The target is bis(5'-nucleosyl)-tetraphosphatase (symmetrical) from Clostridia.

Target sequence: MTEREKIRLLQEMISQKRLKHSLAVRDVAVDLAKEYGADIKKARTAGLLHDSAKGISNDNLLQMAQEFGIVVDDVISTVPSLLHGPIGAKLVQKEFGIEDKEILNAIKIHTLGAEEMTILEKIIFIADYIEPNRTCAGLDELRKKARVNLDSAIRIACDRTLKYHIRNEDLIHPQTLATRNAFLRKDG

Starting binder sequence: NEEKEYILKVIKISENEIQVYLLEIQGGKVTRISARFDDINDDPFIYEDTEEAREERRREMLEDVAELVELIKEEYPDVIVIFIQ

Nothing here has been measured: all structures and effects on binding are a model's predictions.

The first design carries Y47E in a binder loop, and computed binding goes up sharply relative to the start. The tyrosine lies against target K17, whereas the glutamate rests on target C136. Elsewhere, binder L22, R32 and S34 all engage target E12, while binder I46 leaves target R134. An acidic side chain may suit this lysine- and arginine-rich surface, but E47 forms no salt bridge, so the benefit may come from the wider rearrangement. This design becomes the baseline, the best so far, on which further mutations are made.

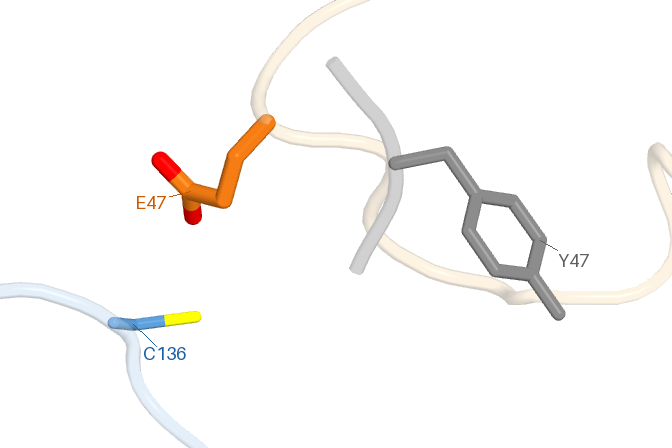
Binder Y47E beside target C136, with the old binder overlaid on the new pose (old side chain gray, new orange, target residues blue). Only one of the repeated predictions is pictured each time, with dashes for its possible hydrogen bonds; the text counts only contacts that most of the models share.

With P44Q in the same loop, computed binding is essentially unchanged. The proline only grazes target R18, R134 and Y164, and the glutamine is similarly loose beside target D128, R134 and Y164. Binder D42 gains a backbone hydrogen bond and binder R36 loses one. Position 44 seems to contribute little in this pose, and the baseline keeps proline.

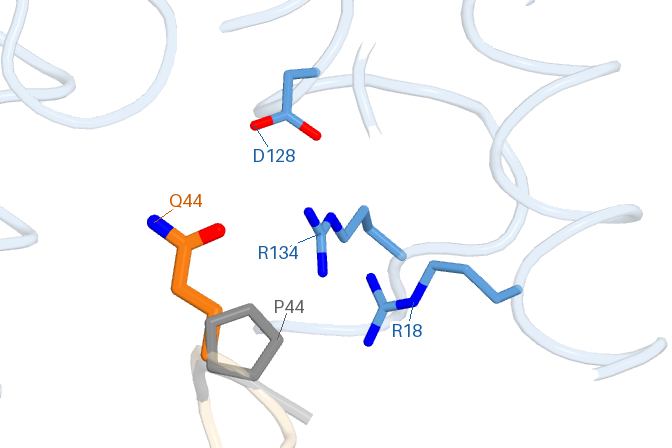
Binder P44Q with target R18, D128 and R134.

Computed binding goes down with the loop mutation D43F. The aspartate sits just within reach of target K17, R18 and R134. The phenylalanine settles against K17, but binder F45 and I46 lose their contacts with target Y164, and F45 also leaves target Y129. Removing a negative charge near these basic residues and displacing the loop probably cost more than the ring provides. D43 stays.

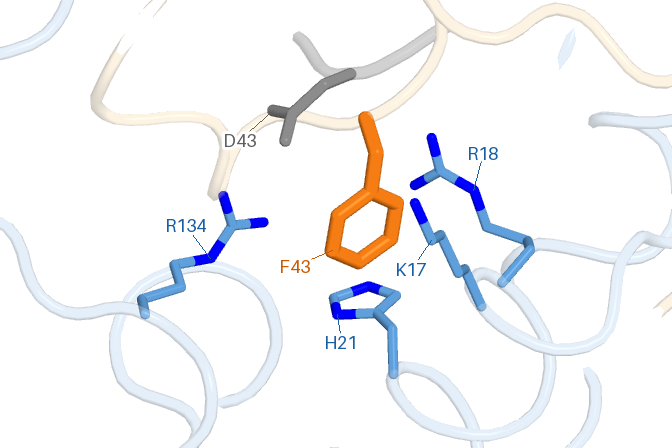
Binder D43F among target K17, R18, H21 and R134.

R36I, on the binder's third strand, sends computed binding steeply down. The arginine hydrogen-bonds to the backbone of target Q11 and I14 and lies along target E12 through S15, where a helix gives way to a loop. Isoleucine is shorter and its side chain cannot donate hydrogen bonds, which likely explains why the variant cannot be placed reliably on the target. The baseline retains R36.

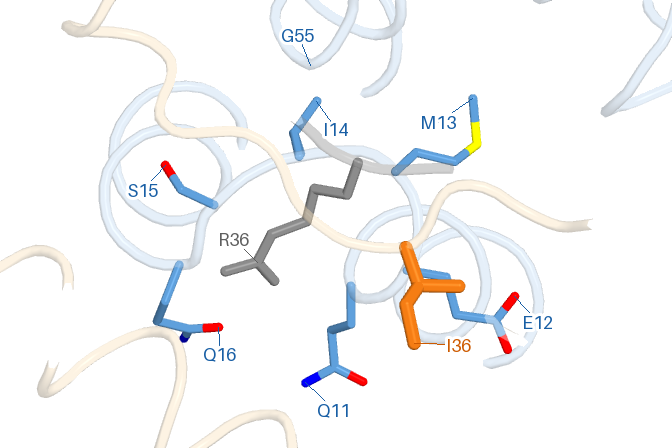
Binder R36I overlaid on the earlier pose, with target Q11 through Q16 and G55.

The loop mutation F45D makes computed binding go up. The phenylalanine contacts target Y129, T161 and Y164, whereas the aspartate merely brushes target N133. Its neighbors, however, find new partners: binder D43 forms a salt bridge with target K17, binder P44 meets target R18, and binder E47 hydrogen-bonds to target T135. The gain seems to reflect a reseated loop more than any contact of the aspartate itself. This design becomes the baseline.

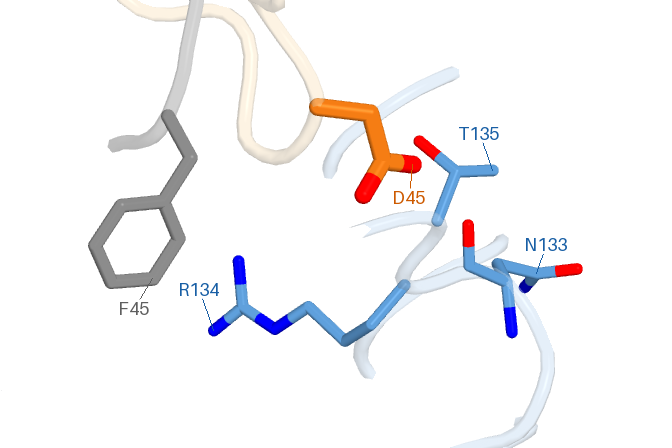
Binder F45D with target N133, R134 and T135, the old binder overlaid on the new pose.

The next design combines D45F, Y76R and Q85N, all in loops, and computed binding goes up. Where D45 skims target N133, the restored phenylalanine lies against target K17, H21 and N133, a different site from its earlier one. Binder Y76 has only a marginal contact with target R8, and R76, Q85 and N85 have no lasting target partner. Binder R32 gains a salt bridge with target E95.

No single mutation can take the credit. The sequence differs from the Y47E design only at positions 76 and 85, which suggests that one or both matter, though their contacts do not show how. All three mutations pass into the baseline.

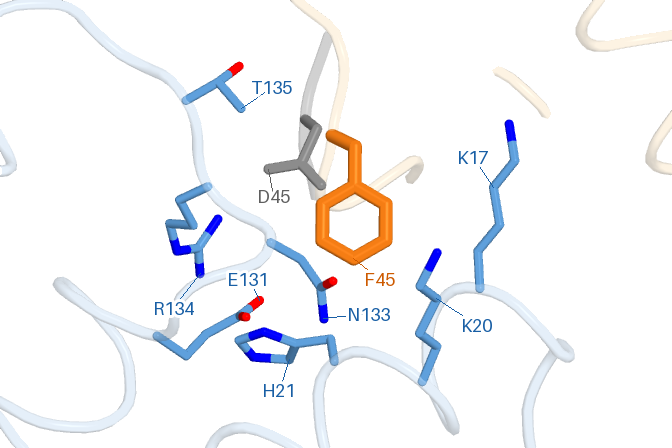
Binder D45F with target K17, K20, H21, E131 and N133 through T135.

When E60Q, D64Q and L68A are made together in the binder's first helix, computed binding goes far down. In the baseline, E60 forms a salt bridge with target K17, D64 hydrogen-bonds to both the backbone and side chain of target Q16, and L68 lightly touches target Q11. The variant has no dependable bound structure. Neutralizing the two acids is a plausible cause, but their effects cannot be separated from each other or from shortening the leucine. None of these mutations is kept.

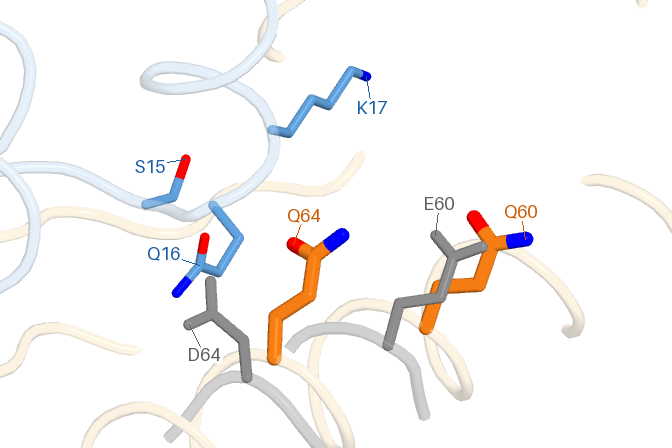
Binder D64Q and E60Q with target S15, Q16 and K17.

Computed binding drops sharply with R36L on the third strand. The arginine bonds to the backbone of target Q11 and I14 and covers target E12, M13 and I14; with leucine, the binder's placement is uncertain. Leucine lacks isoleucine's branch next to the backbone yet fares similarly, pointing to the lost reach and hydrogen bonding of arginine as the likely problem. The baseline stands.

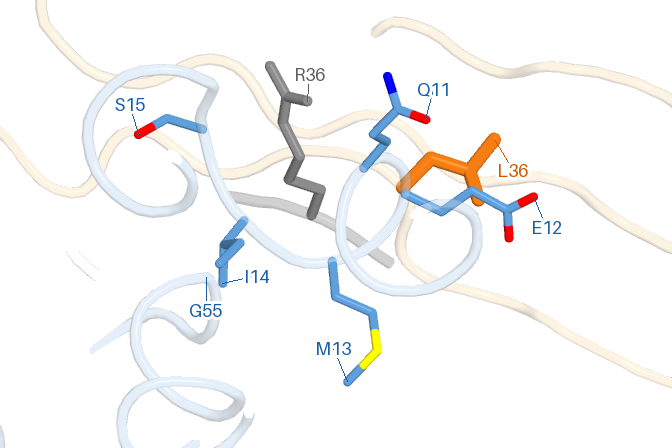
Binder R36L overlaid on the earlier pose, with target Q11 through S15 and G55.

R57G, in the first helix, brings computed binding down by a wide margin. R57 makes only glancing contact with target K17, so direct contacts do not explain why the variant has no well-defined pose. Glycine tends to destabilize helices, and the arginine may help hold the binder's own fold together. The mutation is dropped.

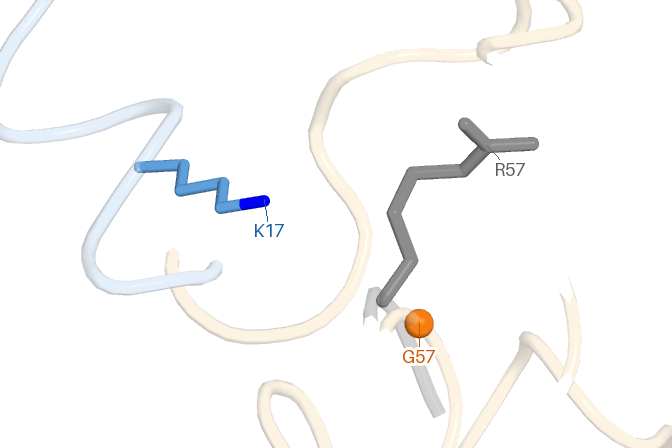
Binder R57G overlaid on the earlier pose, near target K17.

For F45L in the loop, computed binding goes down heavily. The phenylalanine rests against target K17, H21 and N133, while the leucine variant yields no trustworthy complex. A flat ring may fit this polar patch better than a branched aliphatic group. The earlier gain with aspartate shows, however, that a ring is not required in every setting. The baseline keeps F45.

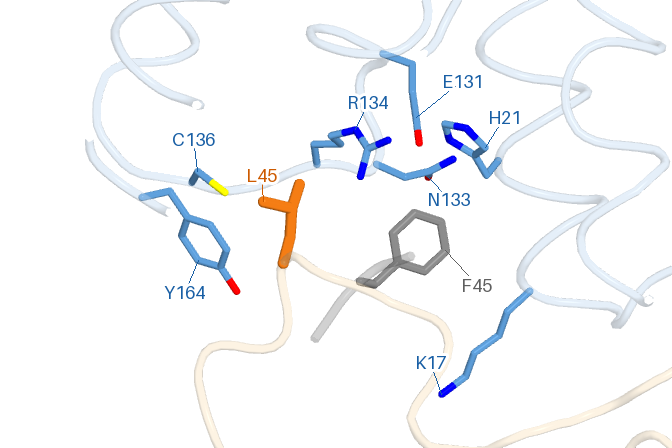
Binder F45L overlaid on the earlier pose, with target residues including K17, H21 and N133.

Placing tryptophan on the third strand, as R36W, also takes computed binding far down. The arginine's bonds to the backbone of target Q11 and I14 give way to a complex too uncertain to interpret. Tryptophan offers bulk and a hydrogen-bond donor, but its rigid, neutral ring apparently cannot stand in for a charged group on a long, flexible arm. R36 remains.

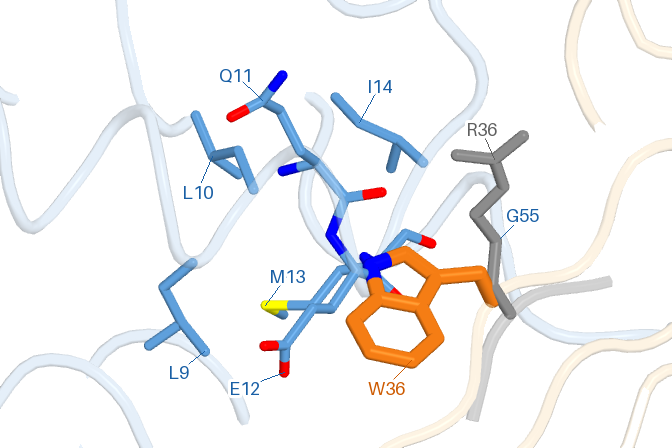
Binder R36W overlaid on the earlier pose, with target L9 through I14 and G55.

The loop mutation D43W lowers computed binding. In this baseline, the aspartate both touches target K17 and forms a salt bridge with it; tryptophan preserves only the touch. Binder P44 also loses target H21 and R134, and binder F45 trades target K17 for R134. Together with D43F, this suggests that charge is worth more than aromatic surface at position 43. The aspartate is retained.

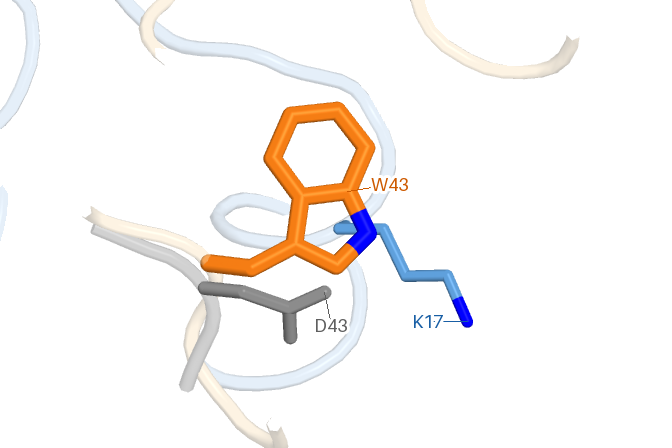
Binder D43W beside target K17.

With V65I, L68Y and I72F together in the first helix, computed binding goes down. Position 65 has no persistent target contact in either form. Y68 lies against target Q11 and E12, where leucine only skims Q11, and F72 loses the isoleucine's faint contact with target R8. Meanwhile, binder R36 loses its hydrogen bond to target Q11, and binder R32 its salt bridge with target E95. The added bulk may disturb the strand's fit, although no mutation is tested alone. The baseline is unchanged.

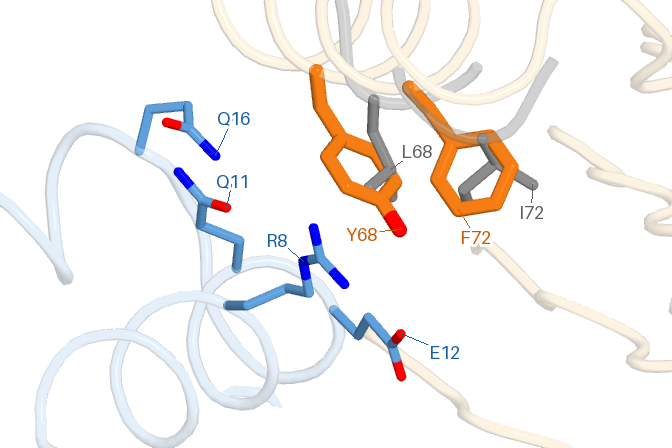
Binder L68Y and I72F with target R8, Q11, E12 and Q16.

D42E lengthens a loop side chain by one carbon, and computed binding goes down steeply. The aspartate forms salt bridges with target R18 and K54, plus a backbone hydrogen bond with R18. The glutamate hardly engages either, and binder D43 and P44 lose hold of target K17. Since the charge is the same, the site appears to need the carboxylate at precisely aspartate's reach. D42 is kept.

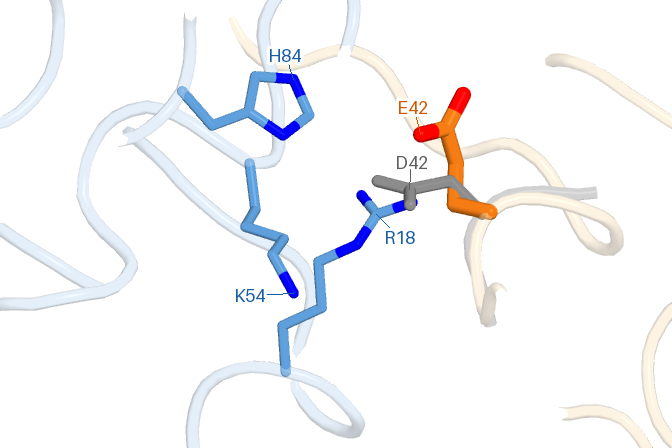
Binder D42E with target R18, K54 and H84.

A large fall in computed binding follows P44E in the same loop. The proline now nestles against target K17, R18 and H21, with a backbone hydrogen bond to target R134. The glutamate forms salt bridges with target R18, K54 and R134, but also approaches the like-charged target D51, and binder D43 and F45 no longer lie against target K17. Repulsion and a shifted loop may outweigh the new charge pairs. The tolerated P44Q was uncharged and arose in a pose where proline did little. P44 stays.

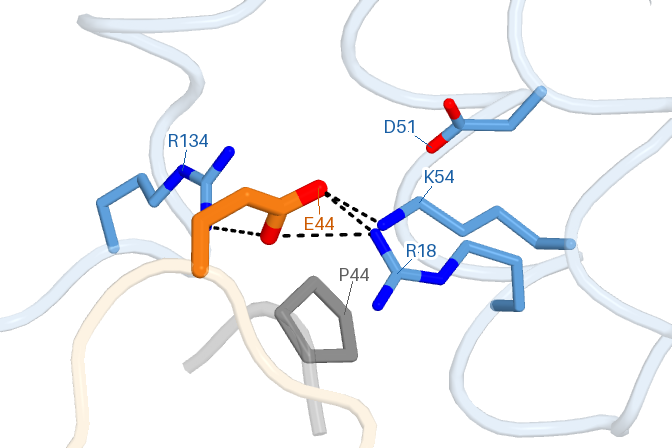
Binder P44E with target R18, D51, K54 and R134, the old binder overlaid on the new pose.

Computed binding holds about level with R32Q on the third strand. The arginine's salt bridges with target E12 and E95 disappear, and the glutamine finds no stable partner. Binder L68 gains contact with target E12, while binder E75 comes close to that same acid. The lost bridges seem to add little net benefit, as is common when water competes for charged groups. The baseline keeps R32.

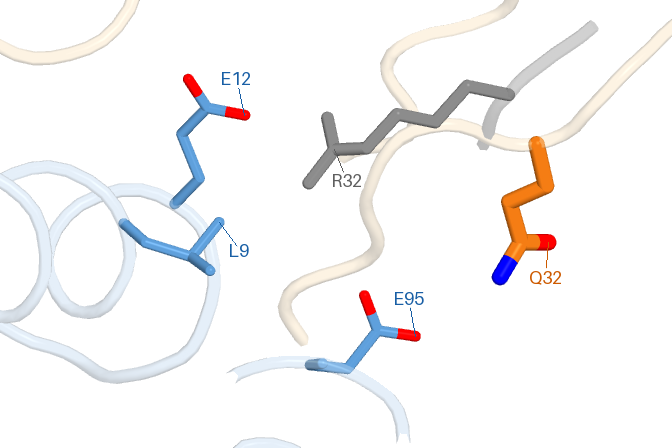
Binder R32Q with target L9, E12 and E95.

F45T in the loop moves computed binding down. In place of the ring's contacts with target K17, H21 and N133, threonine only brushes target N133 and T135. Hydrogen bonds from binder D42 to target R18 and from binder D64 to target Q16 are also lost. Threonine may give up the ring's packing without supplying the negative charge that could have helped aspartate. It is not carried forward.

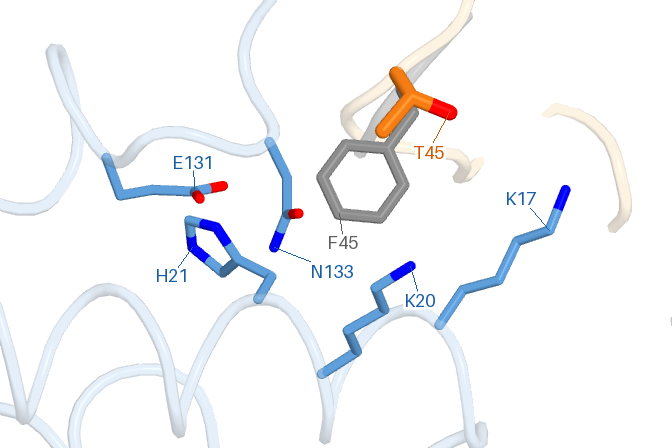
Binder F45T with target K17, K20, H21, E131 and N133.

With F37A on the third strand, computed binding goes down greatly. Both residues make a backbone-to-backbone hydrogen bond with target G55, but only phenylalanine covers target I56 and S57. Binder D64 also loses a hydrogen bond to target Q16. The backbone link alone appears insufficient without the ring against this target loop, and F37 is retained.

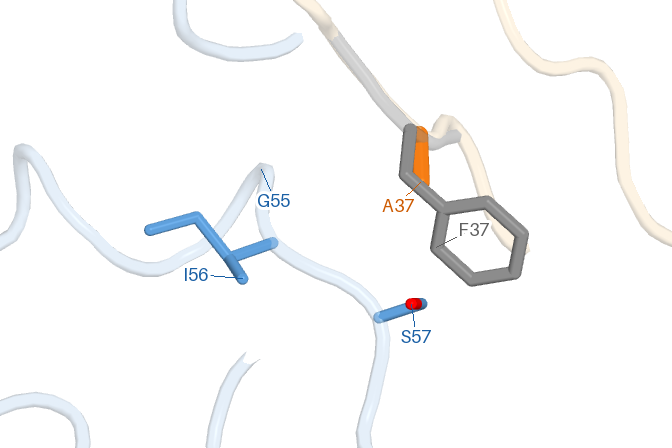
Binder F37A with target G55, I56 and S57.

The best design overall carries Y47E, Y76R and Q85N, with position 45 back at its original phenylalanine. Its computed binding is far above that of the start, and its interface is predicted with confidence.

Final binder sequence: NEEKEYILKVIKISENEIQVYLLEIQGGKVTRISARFDDINDDPFIEEDTEEAREERRREMLEDVAELVELIKEERPDVIVIFIN

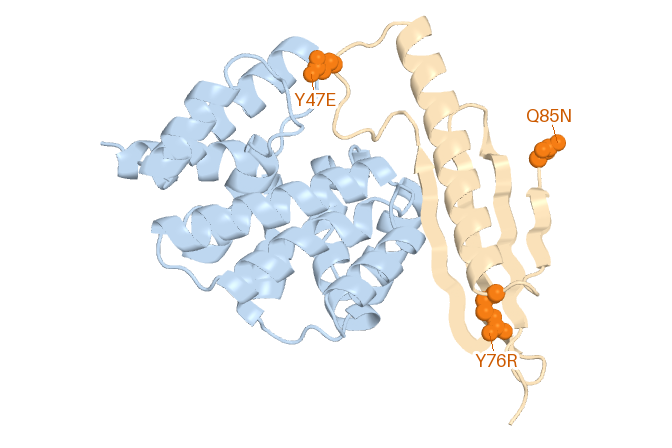
The final complex, with the target pale blue, the binder pale orange and side chains that differ from the start as orange spheres.

The predictions favor a binder that engages this target through a strand, a loop and a helix. On the strand, position 36 needs arginine to reach the backbone of target Q11 and I14, and position 37 favors a phenylalanine ring over target I56 and S57. The salt bridges of binder R32 appear dispensable.

In the loop, the predictions favor well-placed acids facing the target's basic surface: a short aspartate at 42 for target R18 and K54, aspartate at 43 for target K17, and glutamate at 47 near target T135. Binder P44 and F45 supply packing around target K17 and H21. Aspartate also serves at 45 in an earlier background, whereas leucine and threonine lower computed binding in the final one.

On the helix, binder E60 and D64 face target K17 and Q16 and are best preserved along with L68, although the evidence concerns them only as a group. Binder E67, L71 and E75 extend the modelled interface to target Q16 and R8, but are not varied.

The predictions disfavor hydrophobic replacements at binder positions 36 and 43, alanine at 37, glutamate at 42 or 44, glycine at 57, and combined enlargement of 65, 68 and 72. Against this target, the exact placement of a charge appears to matter more than the addition of salt bridges.